# Mutating a nanobody against a bacterial RNA molecular ruler co-factor

The target was the bacterial protein called "molecular ruler co-factor for RNA new fold".

Target sequence: MVRKRVPLRMCAGCGEMKPKKELVRVVKAPDQKDEDGRVVRPGEISLDPTGRKPGRGAYVCRDINCLRAARKARRLERAFSCQIPAEVYDRLEEEIGK

Starting nanobody, numbered sequentially rather than by an antibody scheme: EVQLVESGGGLVQPGGSLRLSCVGSGRGFSSYAVGWYRQAPGQEPEFLARILDPSDIRYADSVKGRFTISRDLAKSTVYLQMDYLKPEDTAVYYCNAALFEDKDGAWGQGTQVTVSS

Predicted structure:
């Protein structure tokens, strides 16, 4: 059964289901909160090449065009339920483009 | 969690039309992107179309202009309208539900479409 060979995830850029190993994980680290549940420090958004960083994850192809498509369509904001500043995206694009 | 059931497949003559249905159930189905794939014997699965909402639809180049994906949230159903069918469209058609988040999605069991004289 083709569907059971490897875990698949949707690329936030192109929208295709691909094996996790063909994708790069983008992670939003957990927020730091005080006793009242108020966010003291928002979780950092970064690339997660090993897939082991804690937090919420989303996937994109190892292709800068897929990250740019995800940025234009605001798919990572949807996945993480937060705003993502342009400088964060610029850093992600620089890292994935290497 | 999310479960999908496809229907609407069958035998059709070249040039004919079929409408496939993908009925979703489970919490949060309306937030999932739903796509259609097909697989013919001995081939890798082929992406056809995906819908999140009416402003976020994508088609594979191979089916643009012939296939139309749509979604009825009230019926928890995603449709694939297939027009001008050709013998090379013969395959098992699957729907898939996925989130942009790192979570498992769901696949239907598939529905056979055969285009033949």
């Amino acid at each position: 059964m083709v569907r059971k060979r490897v875990p698949l995830r949707m690329c936030a850029g192109c929208g295709e289901m691909k094996p996790k190993k063909e994708l790069v994980r983008v992670v939003k680290a957990p927020d730091q909160k005080d006793e009242d549940g108020r966010v003291v420090r928002p979780g950092e958004i970064s690339l997660d090449p090993t897939g082991r960083k804690p937090g919420r994850g989303a996937y994109v192809c190892r292709d800068i065009n897929c990250l740019r498509a995800a940025r234009k369509a605001r798919r990572l904001e949807r996945a993480f339920s937060c705003q993502i500043p342009a400088e964060v995206y610029d850093r992600l694009e620089e890292e994935i483009g290497k | 969690e999310v479960q999908l059931v496809e229907s609407g497949g069958g035998l059709v003559q070249p040039g004919g039309s079929l409408r496939l249905s993908c009925v979703g159930s489970g919490r949060g189905f309306s937030s999932y992107a739903v796509g259609w794939y097909r697989q013919a014997p001995g081939q890798e699965p082929e992406f056809l179309a995906r819908i999140l909402d009416p402003s976020d639809i994508r088609y594979a180049d191979s089916v643009k202009g012939r296939f139309t994906i749509s979604r009825d949230l009230a019926k928890s159903t995603v449709y694939l309208q297939m027009d001008y069918l050709k013998p090379e469209d013969t395959a098992v058609y699957y729907c898939n539900a996925a989130l942009f988040e790192d979570k498992d999605g769901a696949w239907g069991q598939g529905t056979q479409v055969t285009v033949s004289s």

All complexes were modeled and all binding outcomes predicted from them; nothing was measured.

## Charged and polar side chains in CDR3 and CDR2

Carrying E101K in CDR3, the binder was predicted to attach about as firmly as the starting design, which remained the template. The glutamate had rested against target A79, whereas the lysine only grazed target R9 and G57, and binder W107 picked up target L8. Since reversing the charge made little difference, the acid seemed dispensable in this template.

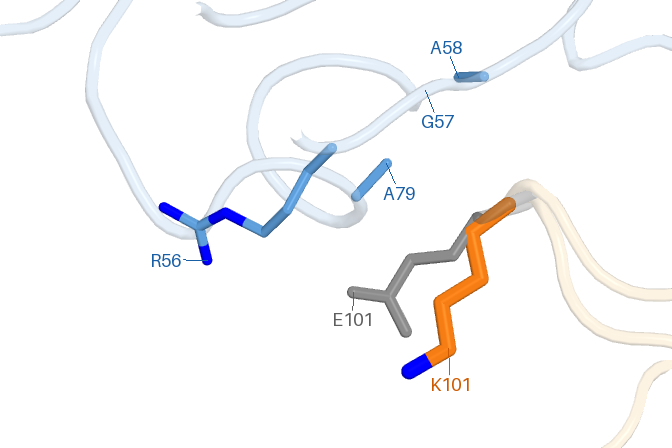
E101K beside target R56, G57, A58 and A79, with the old side chain in gray, the new one in orange and target residues in blue. Here and below, any dashes link polar atoms that lie close in one sampled model; the discussion ignores those that don't recur across predictions.

With D56Q in CDR2, predicted binding was impaired relative to the template. The aspartate had formed a salt bridge with target R75, and the glutamine design could not be placed reliably on the target. Glutamine can hydrogen bond but has no charge, so the missing attraction to arginine was a plausible cause. D56 was kept.

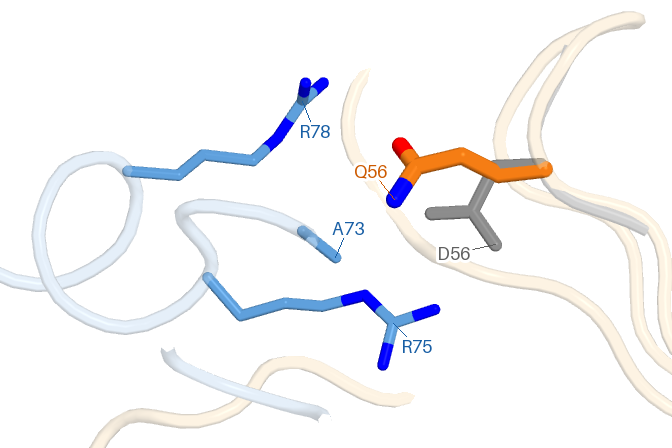
D56Q, laid onto the template's pose, near target A73, R75 and R78.

Once the binder acquired P54D in CDR2, the complex was predicted to be more stable, and this design became the template. Neither residue touched the target consistently, but neighboring contacts changed. Binder R50 lost an unfavorable approach to the like-charged target R75, met target M10 and hydrogen bonded to the target G15 backbone. Binder L52 exchanged target R78 for G15, while binder R58 lost its hydrogen bond to target C14. The benefit was probably indirect, from a freer backbone or added negative charge facing a basic surface.

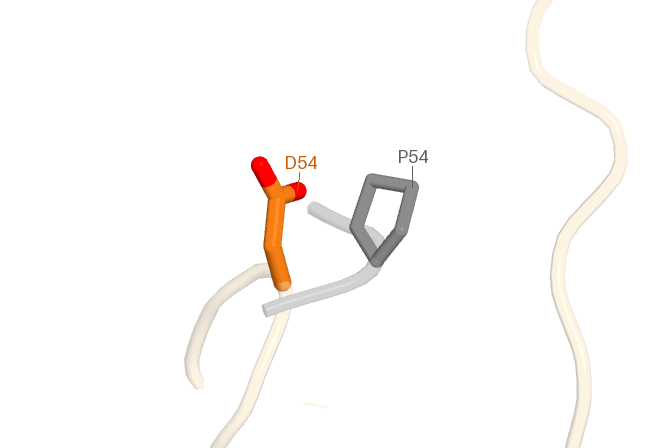
P54D, with no target residue close enough to be drawn.

## CDR3 against target R9, M10 and the helix

With E101R present, the binder's hold was predicted to loosen, so the P54D template stayed. Arginine lay against target A79 just as glutamate had, but neighboring binder D102 lost its hydrogen bond to target Y59. Positive charge alone was a poor explanation, because lysine had been tolerated here in the starting design. The bulkier arginine tip may have disturbed the loop.

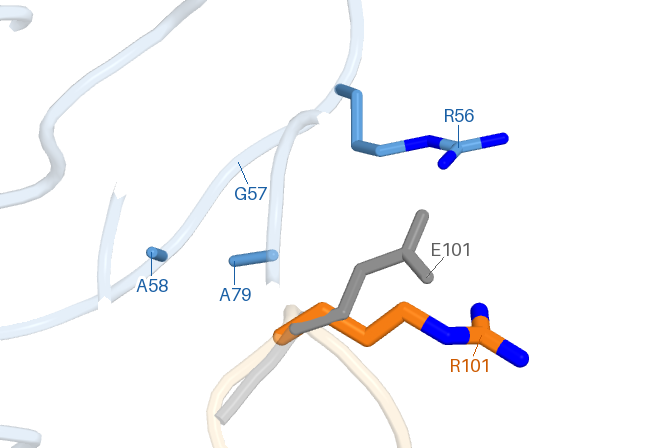
E101R beside target R56, G57, A58 and A79.

The modeled complex suggested that A98Y greatly loosened binding compared with the template. The small CDR3 alanine had sat against M10 on a target strand. Tyrosine kept that contact, reached target R9 and hydrogen bonded to the M10 backbone, and CDR2 gained salt bridges. However, the binder's framework lost its grip, with Y37 parting from target M17 and F47 from target E16. The ring probably fitted only at the expense of the surrounding interface, and it was not kept.

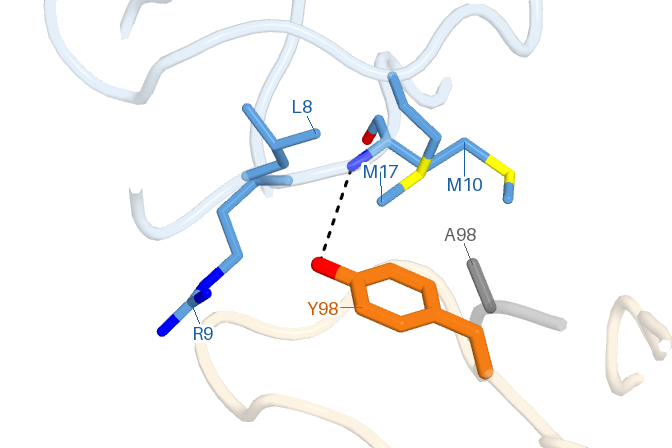
A98Y among target L8, R9, M10 and M17.

Carrying E101D, the binder was expected to attach with about equal firmness, and the template was unchanged. The shorter acid left target A79 and only brushed target R9 and G57 to Y59. Binder D102 traded its salt bridge with target R9 and its packing against Y59 for backbone hydrogen bonds, and binder F100 lost target R78. These shifts appeared to roughly cancel.

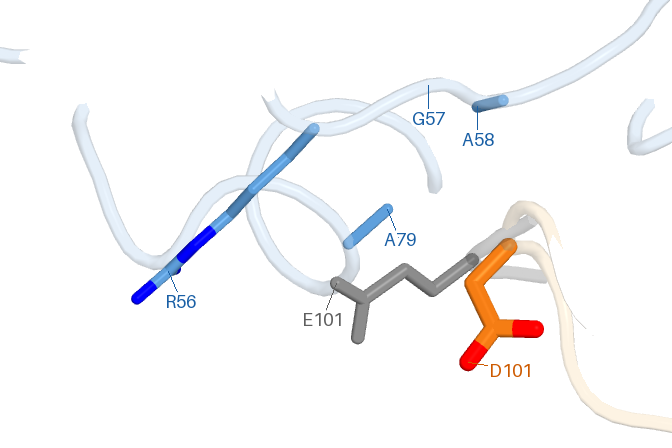
E101D beside target R56, G57, A58 and A79.

With F100K, the binder was severely impaired in predicted binding relative to the template. The CDR3 phenylalanine had spanned target M10 and A12 and the helix residues R75 and R78, while the lysine design gave no trustworthy pose. An aromatic ring suits both methionine and the flat faces of arginines. Lysine presumably gave up that fit while bringing positive charge to an already positive patch. F100 was retained.

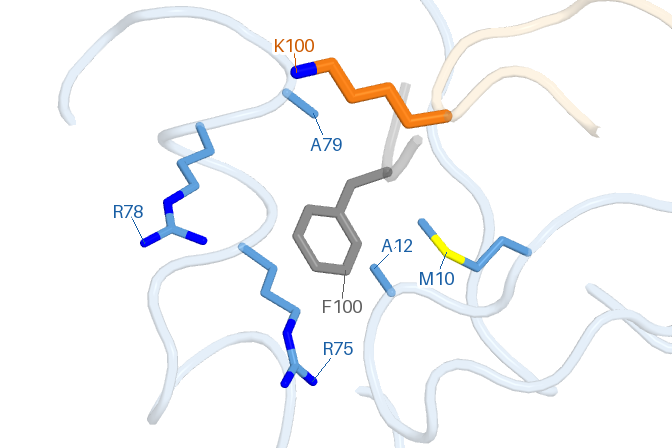
F100K among target M10, A12, R75, R78 and A79.

When the binder acquired D102M, the computed complex became less stable, and the mutation was dropped. The aspartate had formed salt bridges with target R9 and R25 and hydrogen bonds with G57 and Y59. Methionine merely skimmed target L8 and R9, and binder F100, E101 and D104 each lost contact with a partner. A nonpolar chain could not replace the ionic pairing, which had apparently helped seat the loop in this template.

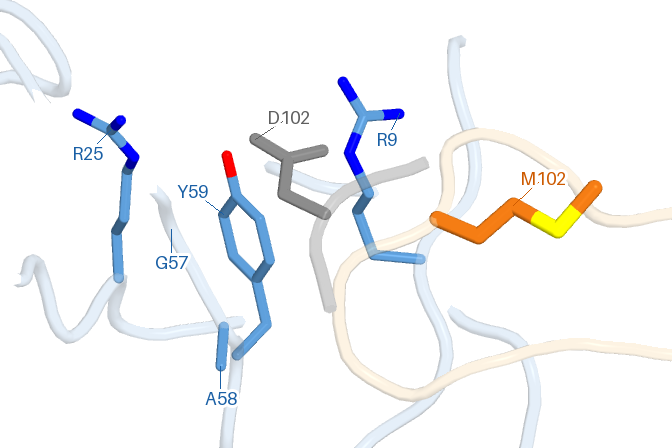
D102M near target R9, R25, G57, A58 and Y59.

## The surface around target M10 and G15

With R50G in CDR2, the binder's grip was predicted to stay about the same, and the template kept its arginine. R50 had touched target M10 and G15 and hydrogen bonded to the G15 backbone. Glycine made no lasting contact, and binder F100 lost target R78. The contacts did not explain why so much could be removed so cheaply. Perhaps the cost of holding arginine near a basic surface had offset its benefits.

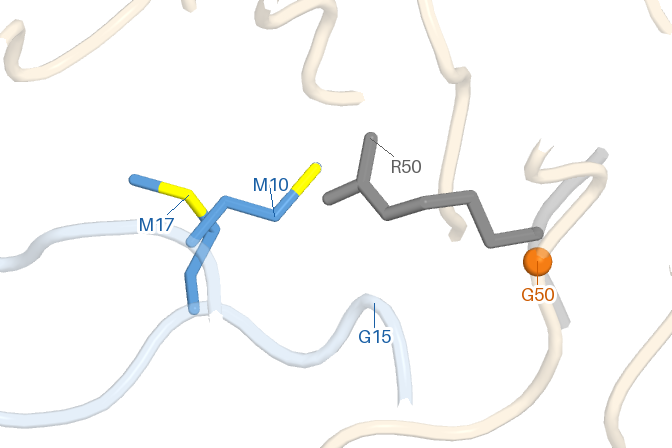
R50G near target M10, G15 and M17.

Modeling suggested that A98P in CDR3 loosened binding sharply versus the template. Alanine had nestled against target M10, but the proline design found no dependable placement. Proline restricts the backbone and removes its amide hydrogen, so it may have distorted the base of the loop. Together with the tyrosine result, this argued for a small residue with an ordinary backbone, and A98 stayed.

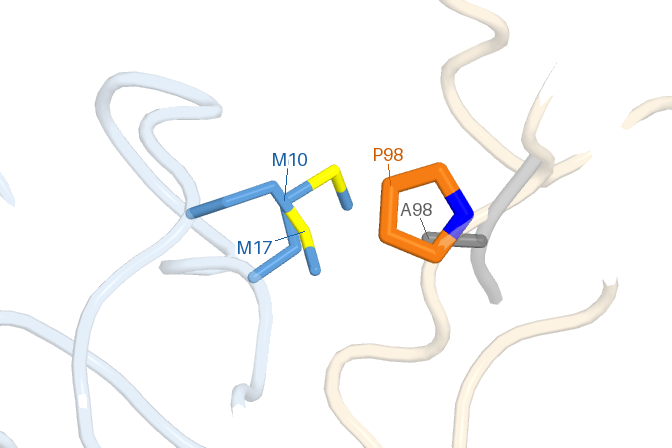
A98P beside target M10 and M17.

Carrying L52F in CDR2, the binder was predicted to attach far more firmly, and this design, which retained P54D, became the template. Leucine had touched target C14, G15 and R75; phenylalanine kept G15 and R75 and reached M10 in place of C14. Binder F47 gained target G15, and binder D56 gained a salt bridge to target R78, although binder D53 lost one to R75. Binder R58 moved its hydrogen bond from the target G13 backbone to that of C14 and escaped the like charge of R75. The ring plausibly filled the space between methionine and helix better, settling its neighbors as well.

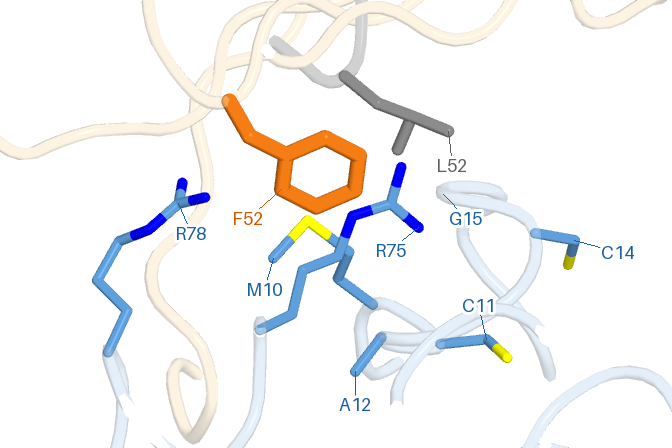
L52F among target M10, C14, G15, R75 and R78.

With F52Y, predicted binding was impaired relative to the new template, which was retained. Tyrosine still met target M10 and R75 but lost G15. Binder R58 lost its salt bridge with target E16 and binder A98 lost target M17, though binder F100 gained target R78. The only addition was a hydroxyl, suggesting that the site had little room or no good partner for it.

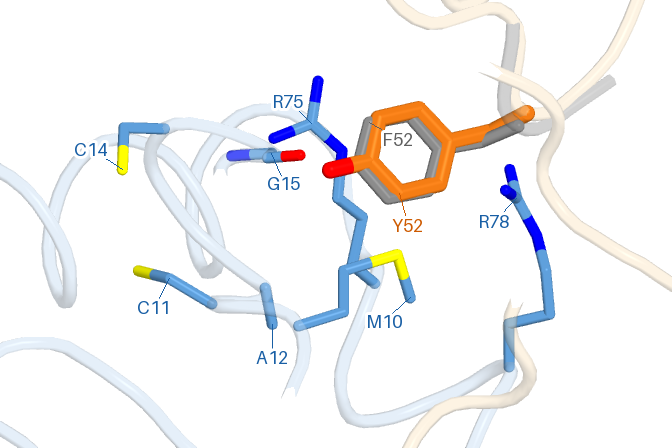
F52Y among target M10, C14, G15, R75 and R78.

## The CDR3 edge near target L8 and M17

After the binder acquired G105Y, the complex was computed to be about as stable as before, and the mutation was not carried forward. Glycine had only just reached target M17, whereas tyrosine lay against both L8 and M17. In exchange, binder Y37 lost its packing against target M17, binder E101 its salt bridge to target R25, and binder K103 its contact with target R9. The ring seemed to redistribute contacts without a net gain.

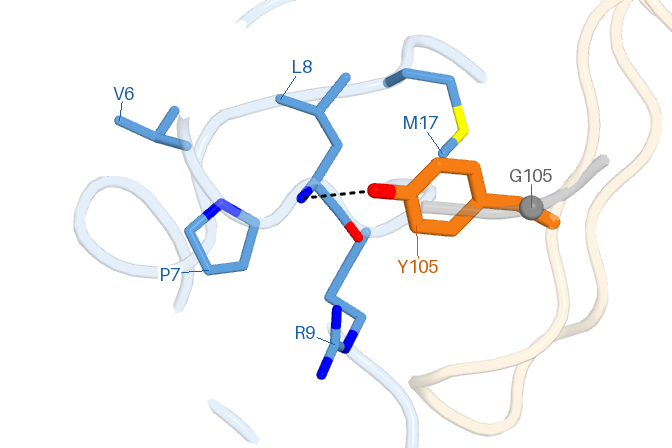
G105Y near target V6, P7, L8, R9 and M17.

## CDR2 between target G15 and the helix

With F52Q present, the binder's hold was predicted to loosen greatly. The phenylalanine's contacts with target M10, G15 and R75 gave way to a contact with R78 alone, and binder D56 lost its salt bridge to that arginine. A flexible, polar amide was apparently a poor substitute for a broad nonpolar surface, so the template kept F52.

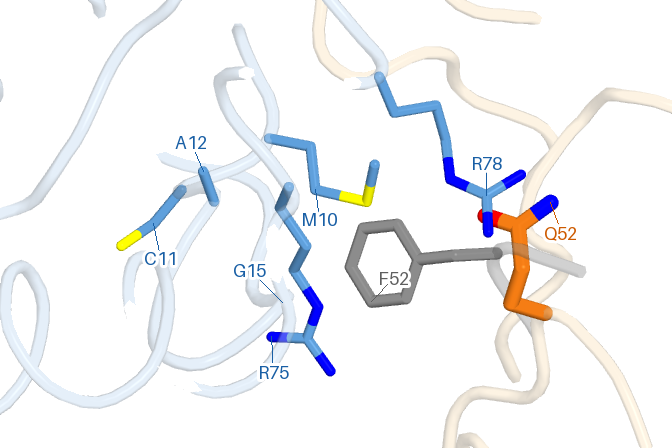
F52Q among target M10, A12, G15, R75 and R78.

The modeled complex suggested that R50F made binding much looser than in the template, and it was set aside. Phenylalanine still touched target M10 and G15 and added R75, but could not make arginine's hydrogen bond to the G15 backbone. The pose shifted: binder F52 left target M10 and G15 for R78, and binder F47 also lost G15. New CDR3 contacts with target R56 and R78 did not compensate. The new ring may have competed with F52 for the same surface.

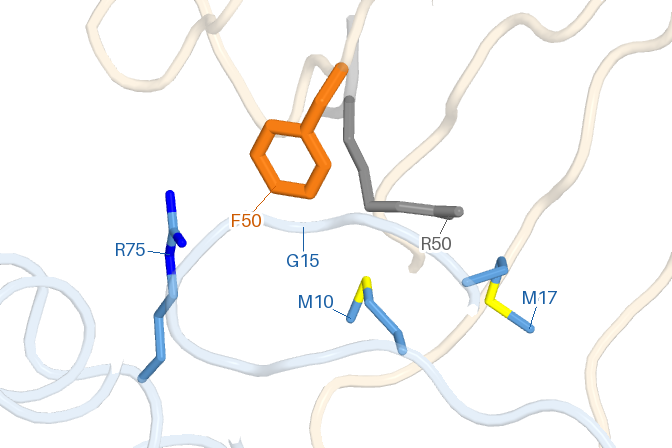
R50F near target M10, G15, M17 and R75.

Carrying R50M, the binder was predicted to attach far less firmly, and R50 stayed. Methionine touched only target G15, without the hydrogen bond. Binder F52 lost target M10, F47 lost target G15 and D56 lost its bridge to target R78, despite new salt bridges from CDR3. Glycine had also lacked the hydrogen bond yet was tolerated, albeit alongside L52. Either arginine mattered more once F52 was present, or bulky nonpolar replacements disturbed the packing in a way glycine did not.

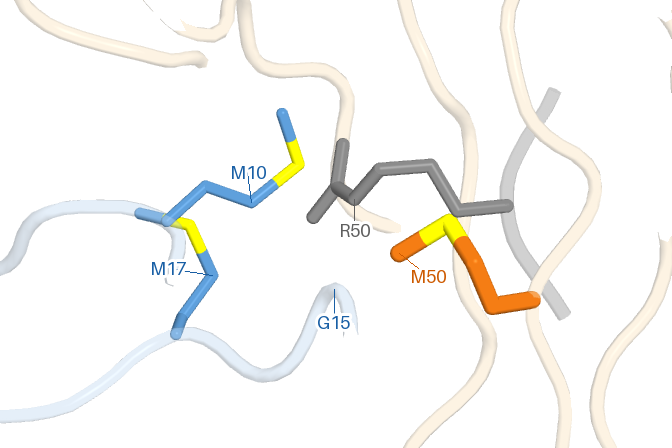
R50M near target M10, G15 and M17.

## The whole interface

The best design carried P54D and L52F. It was predicted to bind far better than the starting nanobody, and its interface was modeled with confidence.

Final sequence: EVQLVESGGGLVQPGGSLRLSCVGSGRGFSSYAVGWYRQAPGQEPEFLARIFDDSDIRYADSVKGRFTISRDLAKSTVYLQMDYLKPEDTAVYYCNAALFEDKDGAWGQGTQVTVSS

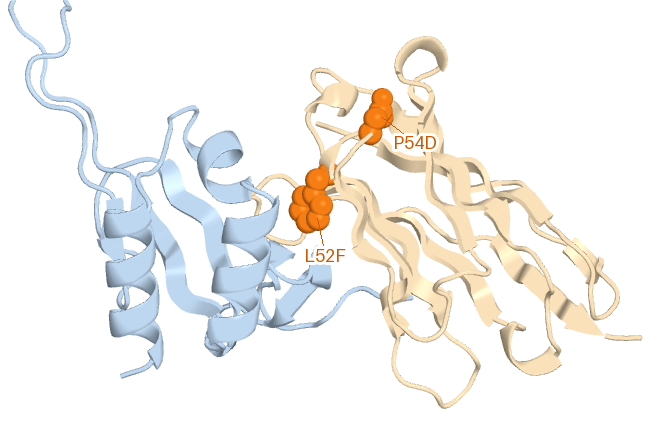
The whole final complex, with the target in pale blue, the binder in pale orange and the side chains changed by P54D and L52F as orange spheres.

The predictions favored nonpolar cover over target M10, with phenylalanines at binder positions 52 and 100 reaching across to target R75. At 52, phenylalanine outperformed leucine, tyrosine and glutamine. A small alanine was preferred at 98, against target M10 and M17. Binder Y37, F47, R58, N96 and W107 lined the target stretch from C14 to M17, although they were never mutated.

Around this core, the predictions favored acids facing the target's arginines. Binder D56 paired with target R75 and R78, and D54 helped without steady contact. D102 was preferred to methionine, although in the final model it was binder E101 that engaged target R25 and G57, so the earlier tolerance at 101 might not carry over.

The models disfavored bulk or proline at binder position 98, lysine at 100, arginine at 101, polar groups at 52, neutral replacements for D56 or D102, and large nonpolar residues at 50 beside F52. Added contacts brought no predicted gain when they displaced the existing packing around target M10, G15 and M17.